# Shaping a minibinder against a DUF6922 domain-containing protein

A tryptophan, carried on a loop, is the landmark of this site on a DUF6922 domain-containing protein from Bacteroidota. An 87-residue minibinder faces it. Nothing here comes from a binding experiment: every structure and every outcome is a prediction.

Target: MLFDDWKDKDPLEVSPTLLWDYDLSTFDWEKGKVIVVQRIVERGWDNDFYAAMQLYGGLEAFIEIVKQVPYLNERDMNFVSKAFQIDLNDLQCYKNKQYREQLLNS

Starting binder: MSERYEELVERMAKYGVDPEEVRELIEEYIESGGTEESKNEALERAKEMAEEAGAKNPEKVARRVMGSIALYVYRDYLADDEFPFLN

Structure prediction before any mutation:
């Protein structure tokens, strides 16, 4: 699984440029964890994934946050499903997509 | 090539590896379909590149290089469910 070597990494920080629109001196990293993880999935590099895993308590903890992300485009949704072996039906962003498509097709 | 691809190559240069060899590695990995076997072959090539660059720990550098390349291929190049990243 991608990033399963996260325990072997030196301490890392999430790149501040992913959160350019927040005042990081007052940012609550726990309350904002879904936003942080969404930004990493969308635009992060490998060091940002590792940094979030260190910050939030590991690969499994990171995956649970990914499931809560409310929106990803189709490419990013497919990426997290395949990379982290997440059933699409366990992704909130996928459930939200299916609901929108139901409304448009009914 | 996309802006994201050039960013990847630039990022790899910070590990001391030759940018032209990185481009060849990425292209060969993509052409092979990103299979587990081709990932292992690419990792071995990345280790050789790191050794040639004089890395103190070539295997650590190779894993960083391949981690970044795999992330790019999975997320930024091949995000179609018809493409087998994980066979």
């Amino acid at each position: 699984m991608l990033f399963d070597d996260w325990k072997d990494k030196d301490p890392l920080e999430v790149s501040p440029t992913l959160l350019w629109d927040y005042d990081l001196s007052t940012f609550d990293w726990e309350k904002g964890k879904v936003i942080v993880v969404q930004r990493i999935v969308e635009r992060g590099w490998d060091n940002d994934f590792y940094a979030a895993m260190q910050l939030y308590g590991g690969l499994e903890a990171f995956i649970e946050i990914v499931k809560q992300v409310p929106y990803l485009n189709e490419r990013d949704m497919n990426f997290v499903s395949k990379a982290f072996q997440i059933d699409l039906n366990d992704l909130q962003c996928y459930k939200n997509k299916q609901y929108r498509e139901q409304l448009l097709n009914s | 090539m996309s802006e994201r691809y050039e960013e990847l190559v630039e990022r790899m240069a910070k590990y001391g590896v030759d940018p032209e060899e990185v481009r060849e590695l990425i292209e060969e990995y993509i052409e092979s379909g990103g299979t587990e076997e081709s990932k292992n072959e690419a990792l071995e090539r990345a280790k050789e590149m790191a050794e040639e660059a004089g890395a103190k720990n070539p295997e650590k550098v190779a894993r960083r290089v391949m981690g970044s390349i795999a992330l790019y291929v999975y997320r930024d190049y091949l995000a179609d469910d018809e493409f087998p990243f994980l066979n």

At the start, binder R4, E7, L8 and R11 on helix 1 surround target W45, while binder L71, Y74 and R75 on helix 4 meet target F79. Each trial makes replacements in the working design, the best binder so far.

## Helix 4 and the tail loop

Q: What happens with A to D at position 79 and F to L at position 85, both in the tail loop?

A: Predicted binding is stronger, and both replacements enter the working design. Binder A79 rests against target R75, whereas D79 has no lasting partner, and position 85 has none before or after. The binder shifts, pairing its E7 with target R43 and relieving the like-charge approach of its R64 to target K9. This repositioning may explain the gain, but neither replacement can be credited alone.

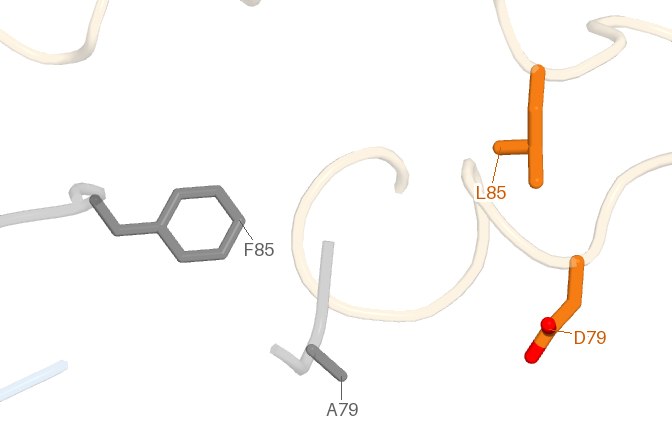
A to D at position 79 and F to L at position 85, with the old binder laid onto the new pose, old side chains gray, new ones orange, and no target residue (otherwise blue) near enough to draw. Here and below, any dashes link polar atoms that lie close in one sampled model; only those that persist from model to model count as bonds in the text.

Q: Does D to E at position 76, on helix 4, matter?

A: It is predicted to be highly advantageous, and is kept. Either acid forms a salt bridge with target R75, but glutamate is one methylene longer. That reach may let the interface settle more closely, since binder R4, L71 and L78 gain packing against target R43, F3 and F79, respectively.

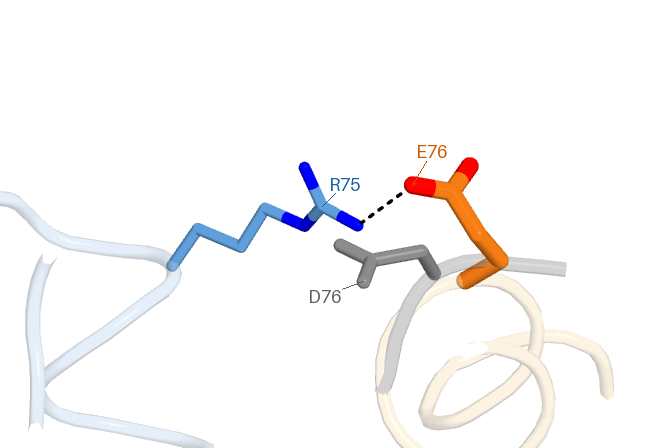
D to E at position 76, with target R75.

Q: How does S to L at position 68, also on helix 4, fare?

A: Predicted binding is weaker, so serine stays. Its hydrogen bond to target D46 gives way to leucine packing against target W45, and binder R11 loses its hydrogen bond to target N47. In this background, the nonpolar contact apparently does not repay the polar ones.

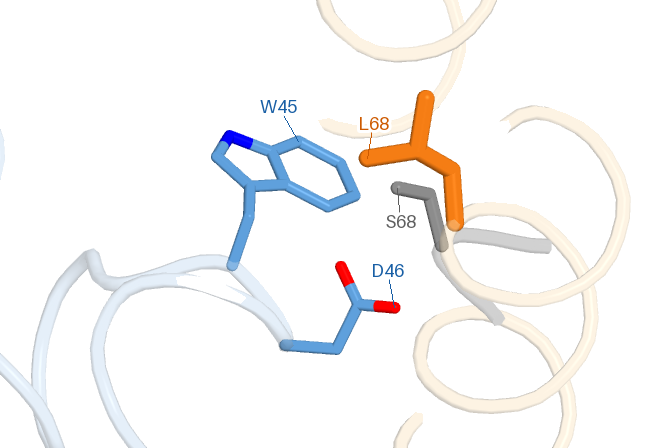
S to L at position 68, with target W45 and D46.

Q: What if S to L at position 68 comes with V to A at position 61, on the same helix?

A: The pair is expected to hurt, and is dropped. Binder L68 again trades target D46 for W45, while position 61 stays off the interface. Binder E7 gains contact with target W45 but loses its salt bridge to target R43, a possible further cost.

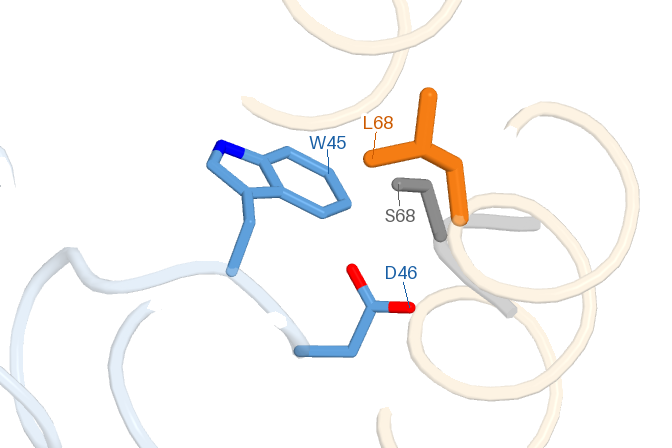
S to L at position 68 in the paired variant, with target W45 and D46.

Q: What follows from E to A at position 7, R to E at position 75 and E to G at position 76?

A: The combination is predicted to be severely damaging, and is discarded. Beforehand, binder E7, R75 and E76 form salt bridges with target R43, D76 and R75, respectively. The variant cannot be placed reliably, so its contacts are unknown. Lost charge pairs, a new acid near target D76 and a helix-loosening glycine could all contribute.

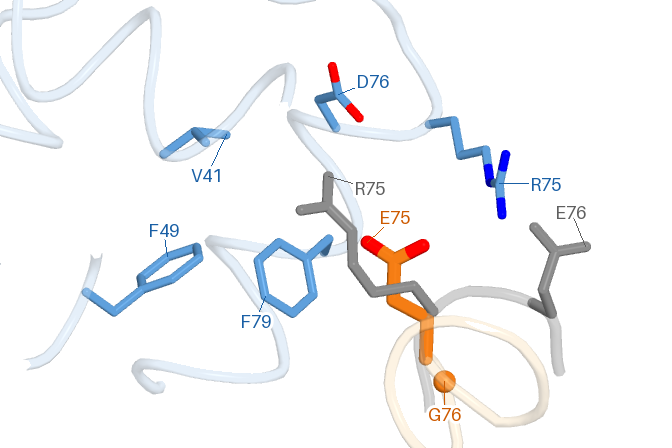
R to E at position 75 and E to G at position 76, laid onto the earlier pose, with target V41, F49, R75, D76 and F79.

Q: What about M to A at position 12, S to L at position 68 and N to Q at position 87?

A: This variant is expected to be a stronger binder, and becomes the working design. Binder L68 makes the familiar exchange of target D46 for W45, and binder E7 now also lies against that tryptophan. Neither position 12 in helix 1 nor position 87 in the tail engages the target. Since L68 alone is unfavorable, its companions seem to matter, though the contacts do not reveal how.

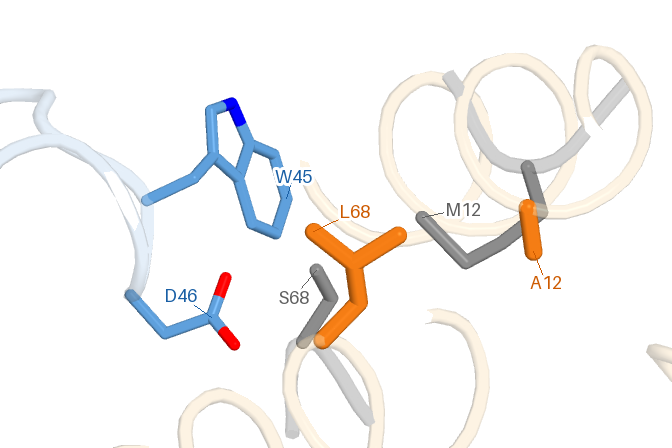
S to L at position 68 and M to A at position 12, with target W45 and D46.

Q: In this background, what does E to D at position 76 do?

A: Predicted binding is much weaker, so glutamate remains. The shorter acid only grazes target R75, losing the salt bridge. The binder shifts, and its R4 gives up packing with target R43 and a hydrogen bond to the target G44 backbone. Aspartate can form the bridge in an earlier design, so the extra length probably helps by letting it coexist with a favorable pose.

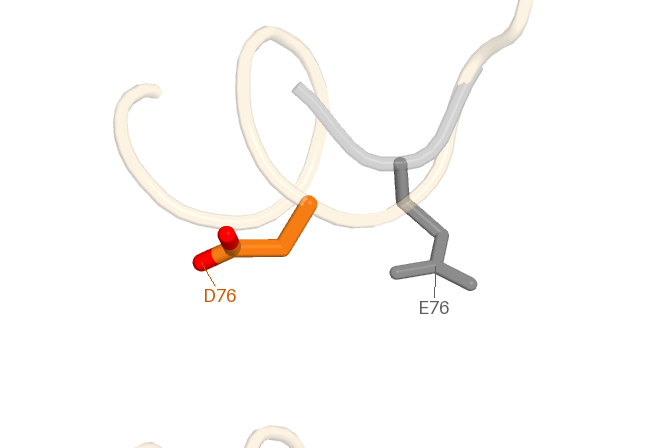
E to D at position 76, with the old binder laid onto the new pose and no target residue near enough to draw.

Q: What is the effect of L to F at position 86, in the tail?

A: It is expected to help, and is carried forward. Binder L86 has no persistent contact by now, whereas F86 lies against target K82, whose long aliphatic stem plausibly suits a flat ring. Meanwhile, the salt bridge to target R75 passes from binder E76 to binder D79.

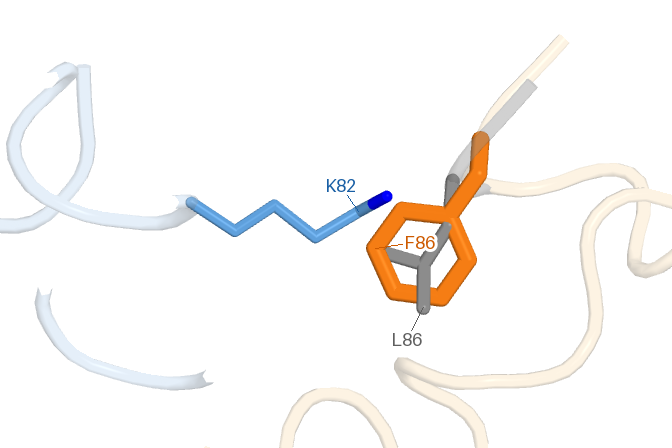
L to F at position 86, with target K82.

## Around target F79 and W45

Q: How does R to W at position 75, on helix 4, turn out?

A: The result is expected to be a much weaker binder, so arginine stays. Binder R75 hydrogen-bonds to the target V41 backbone, pairs with target D76 and leans on target F79. Tryptophan packs against target F79 and R75 but loses the links to V41 and D76. Bulk seems a poor substitute for the charged, hydrogen-bonding tip.

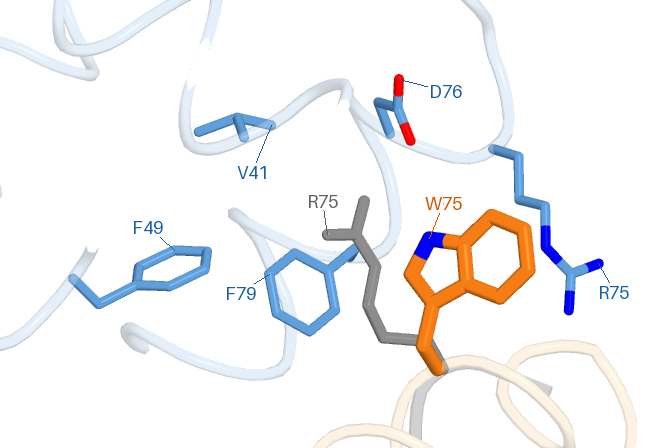
R to W at position 75, with target V41, F49, R75, D76 and F79.

Q: And next door, Y to I at position 74?

A: It is predicted to be very damaging, and is not kept. Binder Y74 spans target L2, F79 and A83. Isoleucine no longer reaches A83, and binder L71 separates from target F3. A short, branched side chain probably covers this nonpolar patch less well than a ring.

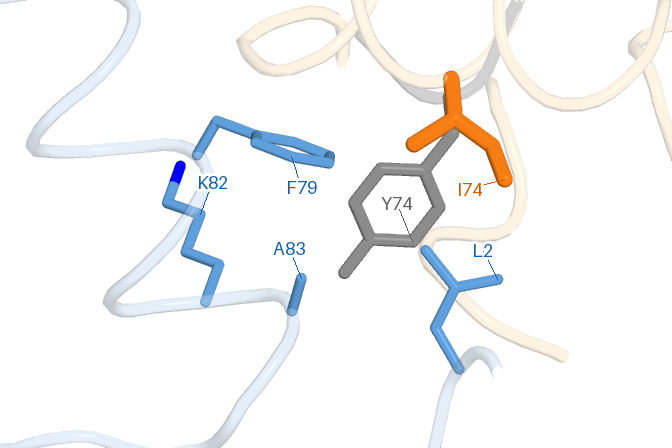
Y to I at position 74, with target L2, F79, K82 and A83.

Q: What does L to K at position 8, on helix 1, bring?

A: Predicted binding is far weaker, and leucine is retained. Binder L8 sits against target W45, but with lysine no dependable arrangement of the complex emerges. Burying a charge beside the indole ring is a likely cause.

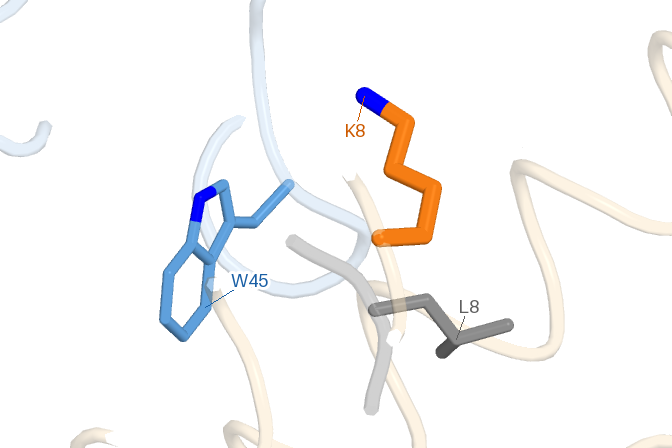
L to K at position 8, with target W45.

Q: One turn along, what of R to K at position 11?

A: It is predicted to be tolerated, with no clear gain, so the working design is unchanged. Both side chains rest on target W45, presumably through their aliphatic stems.

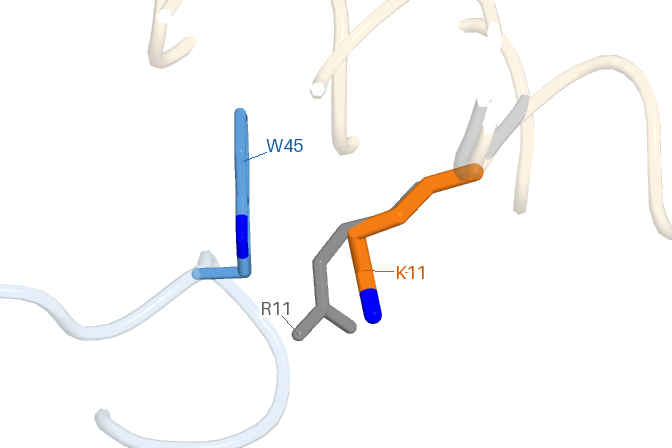
R to K at position 11, with target W45.

Q: What happens with Y to N at position 74?

A: This is expected to hurt badly, and tyrosine stays. Asparagine touches target R75 and F79 and hydrogen-bonds to target D76, but leaves target L2 and A83. The binder shifts, and its R4 loses its hydrogen bonds to the target backbone. The new polar contacts apparently cannot make up for the ring's coverage.

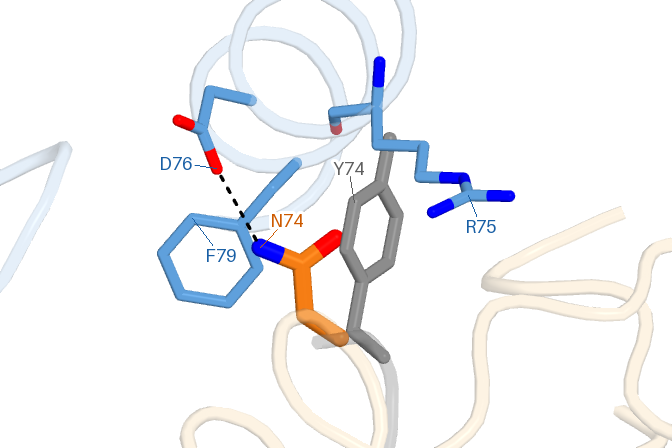
Y to N at position 74, with the old binder laid onto the new pose, and target R75, D76 and F79.

Q: How do E to D at position 20, Y to M at position 74 and F to L at position 86 act together?

A: Predicted binding is much weaker, and none is adopted. Binder M74 keeps target F79 and A83 but misses L2, while binder L86 lets go of target K82. Position 20, on helix 2, stays out of contact. Either lost ring could matter, and this trial cannot separate them.

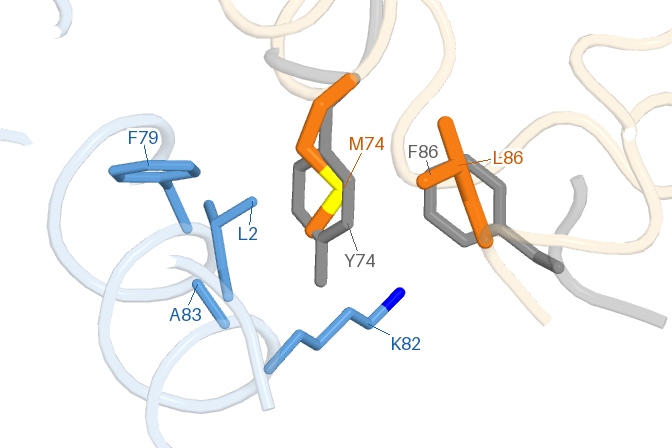
Y to M at position 74 and F to L at position 86, with target L2, F79, K82 and A83.

Q: What results from E to Q at position 7, R to E at position 11 and E to Y at position 76?

A: The set is predicted to be strongly damaging, and is dropped. Binder Q7 still touches target W45 but loses the hydrogen bond to it and the salt bridge to target R43. Binder E11 scarcely reaches that tryptophan, and binder Y76 packs against target R75 in place of a backbone hydrogen bond. A looser hold by helix 1 is plausible, although no replacement is isolated.

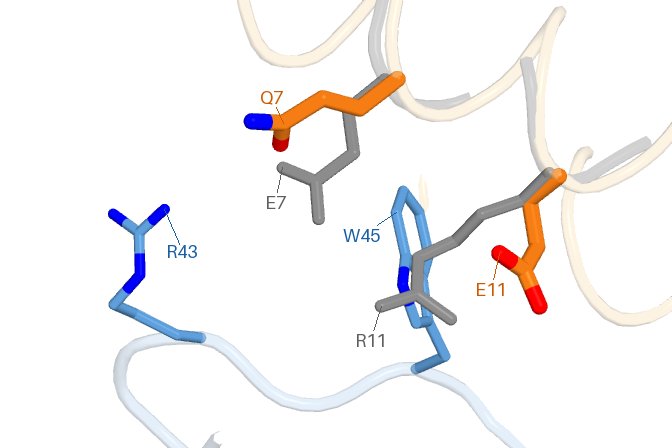
E to Q at position 7 and R to E at position 11, with target R43 and W45.

Q: How does R to M at position 11 fare?

A: Predicted binding is about the same, and arginine stays. Methionine lies against target W45 as arginine and lysine do, suggesting that packing matters more here than positive charge.

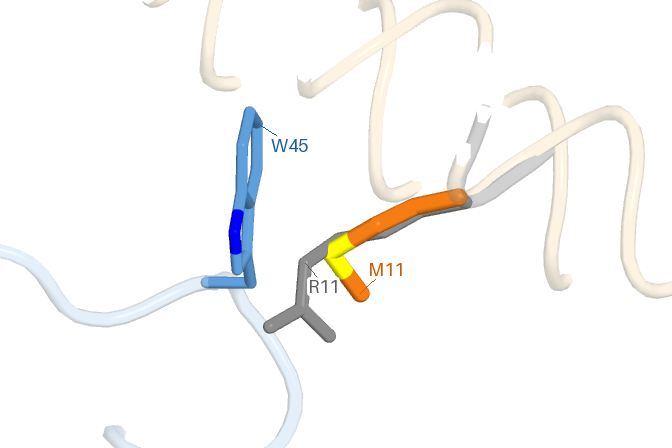
R to M at position 11, with target W45.

## The whole interface

The best design carries A12, L68, E76, D79, L85, F86 and Q87. Its interface is modelled with confidence, and its predicted binding is far stronger than that of the starting binder.

Final binder: MSERYEELVERAAKYGVDPEEVRELIEEYIESGGTEESKNEALERAKEMAEEAGAKNPEKVARRVMGLIALYVYREYLDDDEFPLFQ

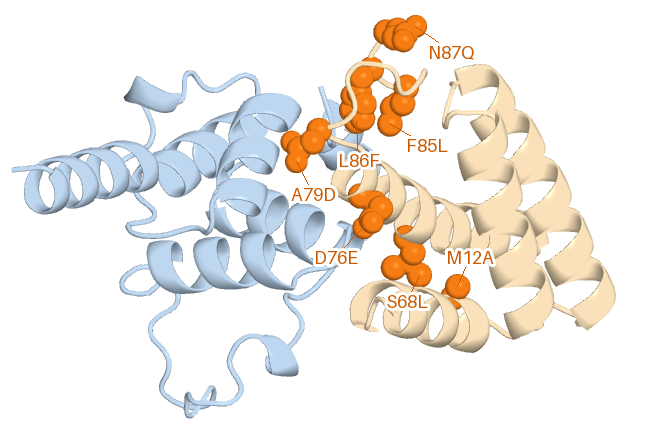
The final complex, with the target pale blue, the binder pale orange and side chains that differ from the start as orange spheres.

Around target W45, the predictions favor a nonpolar binder residue at position 8 and a long stem at position 11, where R, K and M serve alike. Alongside these, binder E7 pairs with target R43, and binder R4 hydrogen-bonds to the neighboring target backbone. Leucine at position 68 is favored only in combination with A12 and Q87.

Around target F79, the favored designs keep binder L71, a broad aromatic ring at position 74 and an arginine at position 75 that reaches target V41 and D76. At the edge, the predictions prefer glutamate to aspartate at position 76, near target R75, and phenylalanine to leucine at position 86, against target K82. They argue against lysine at position 8, smaller side chains at position 74, and trading the charged tip at position 75 for bulk.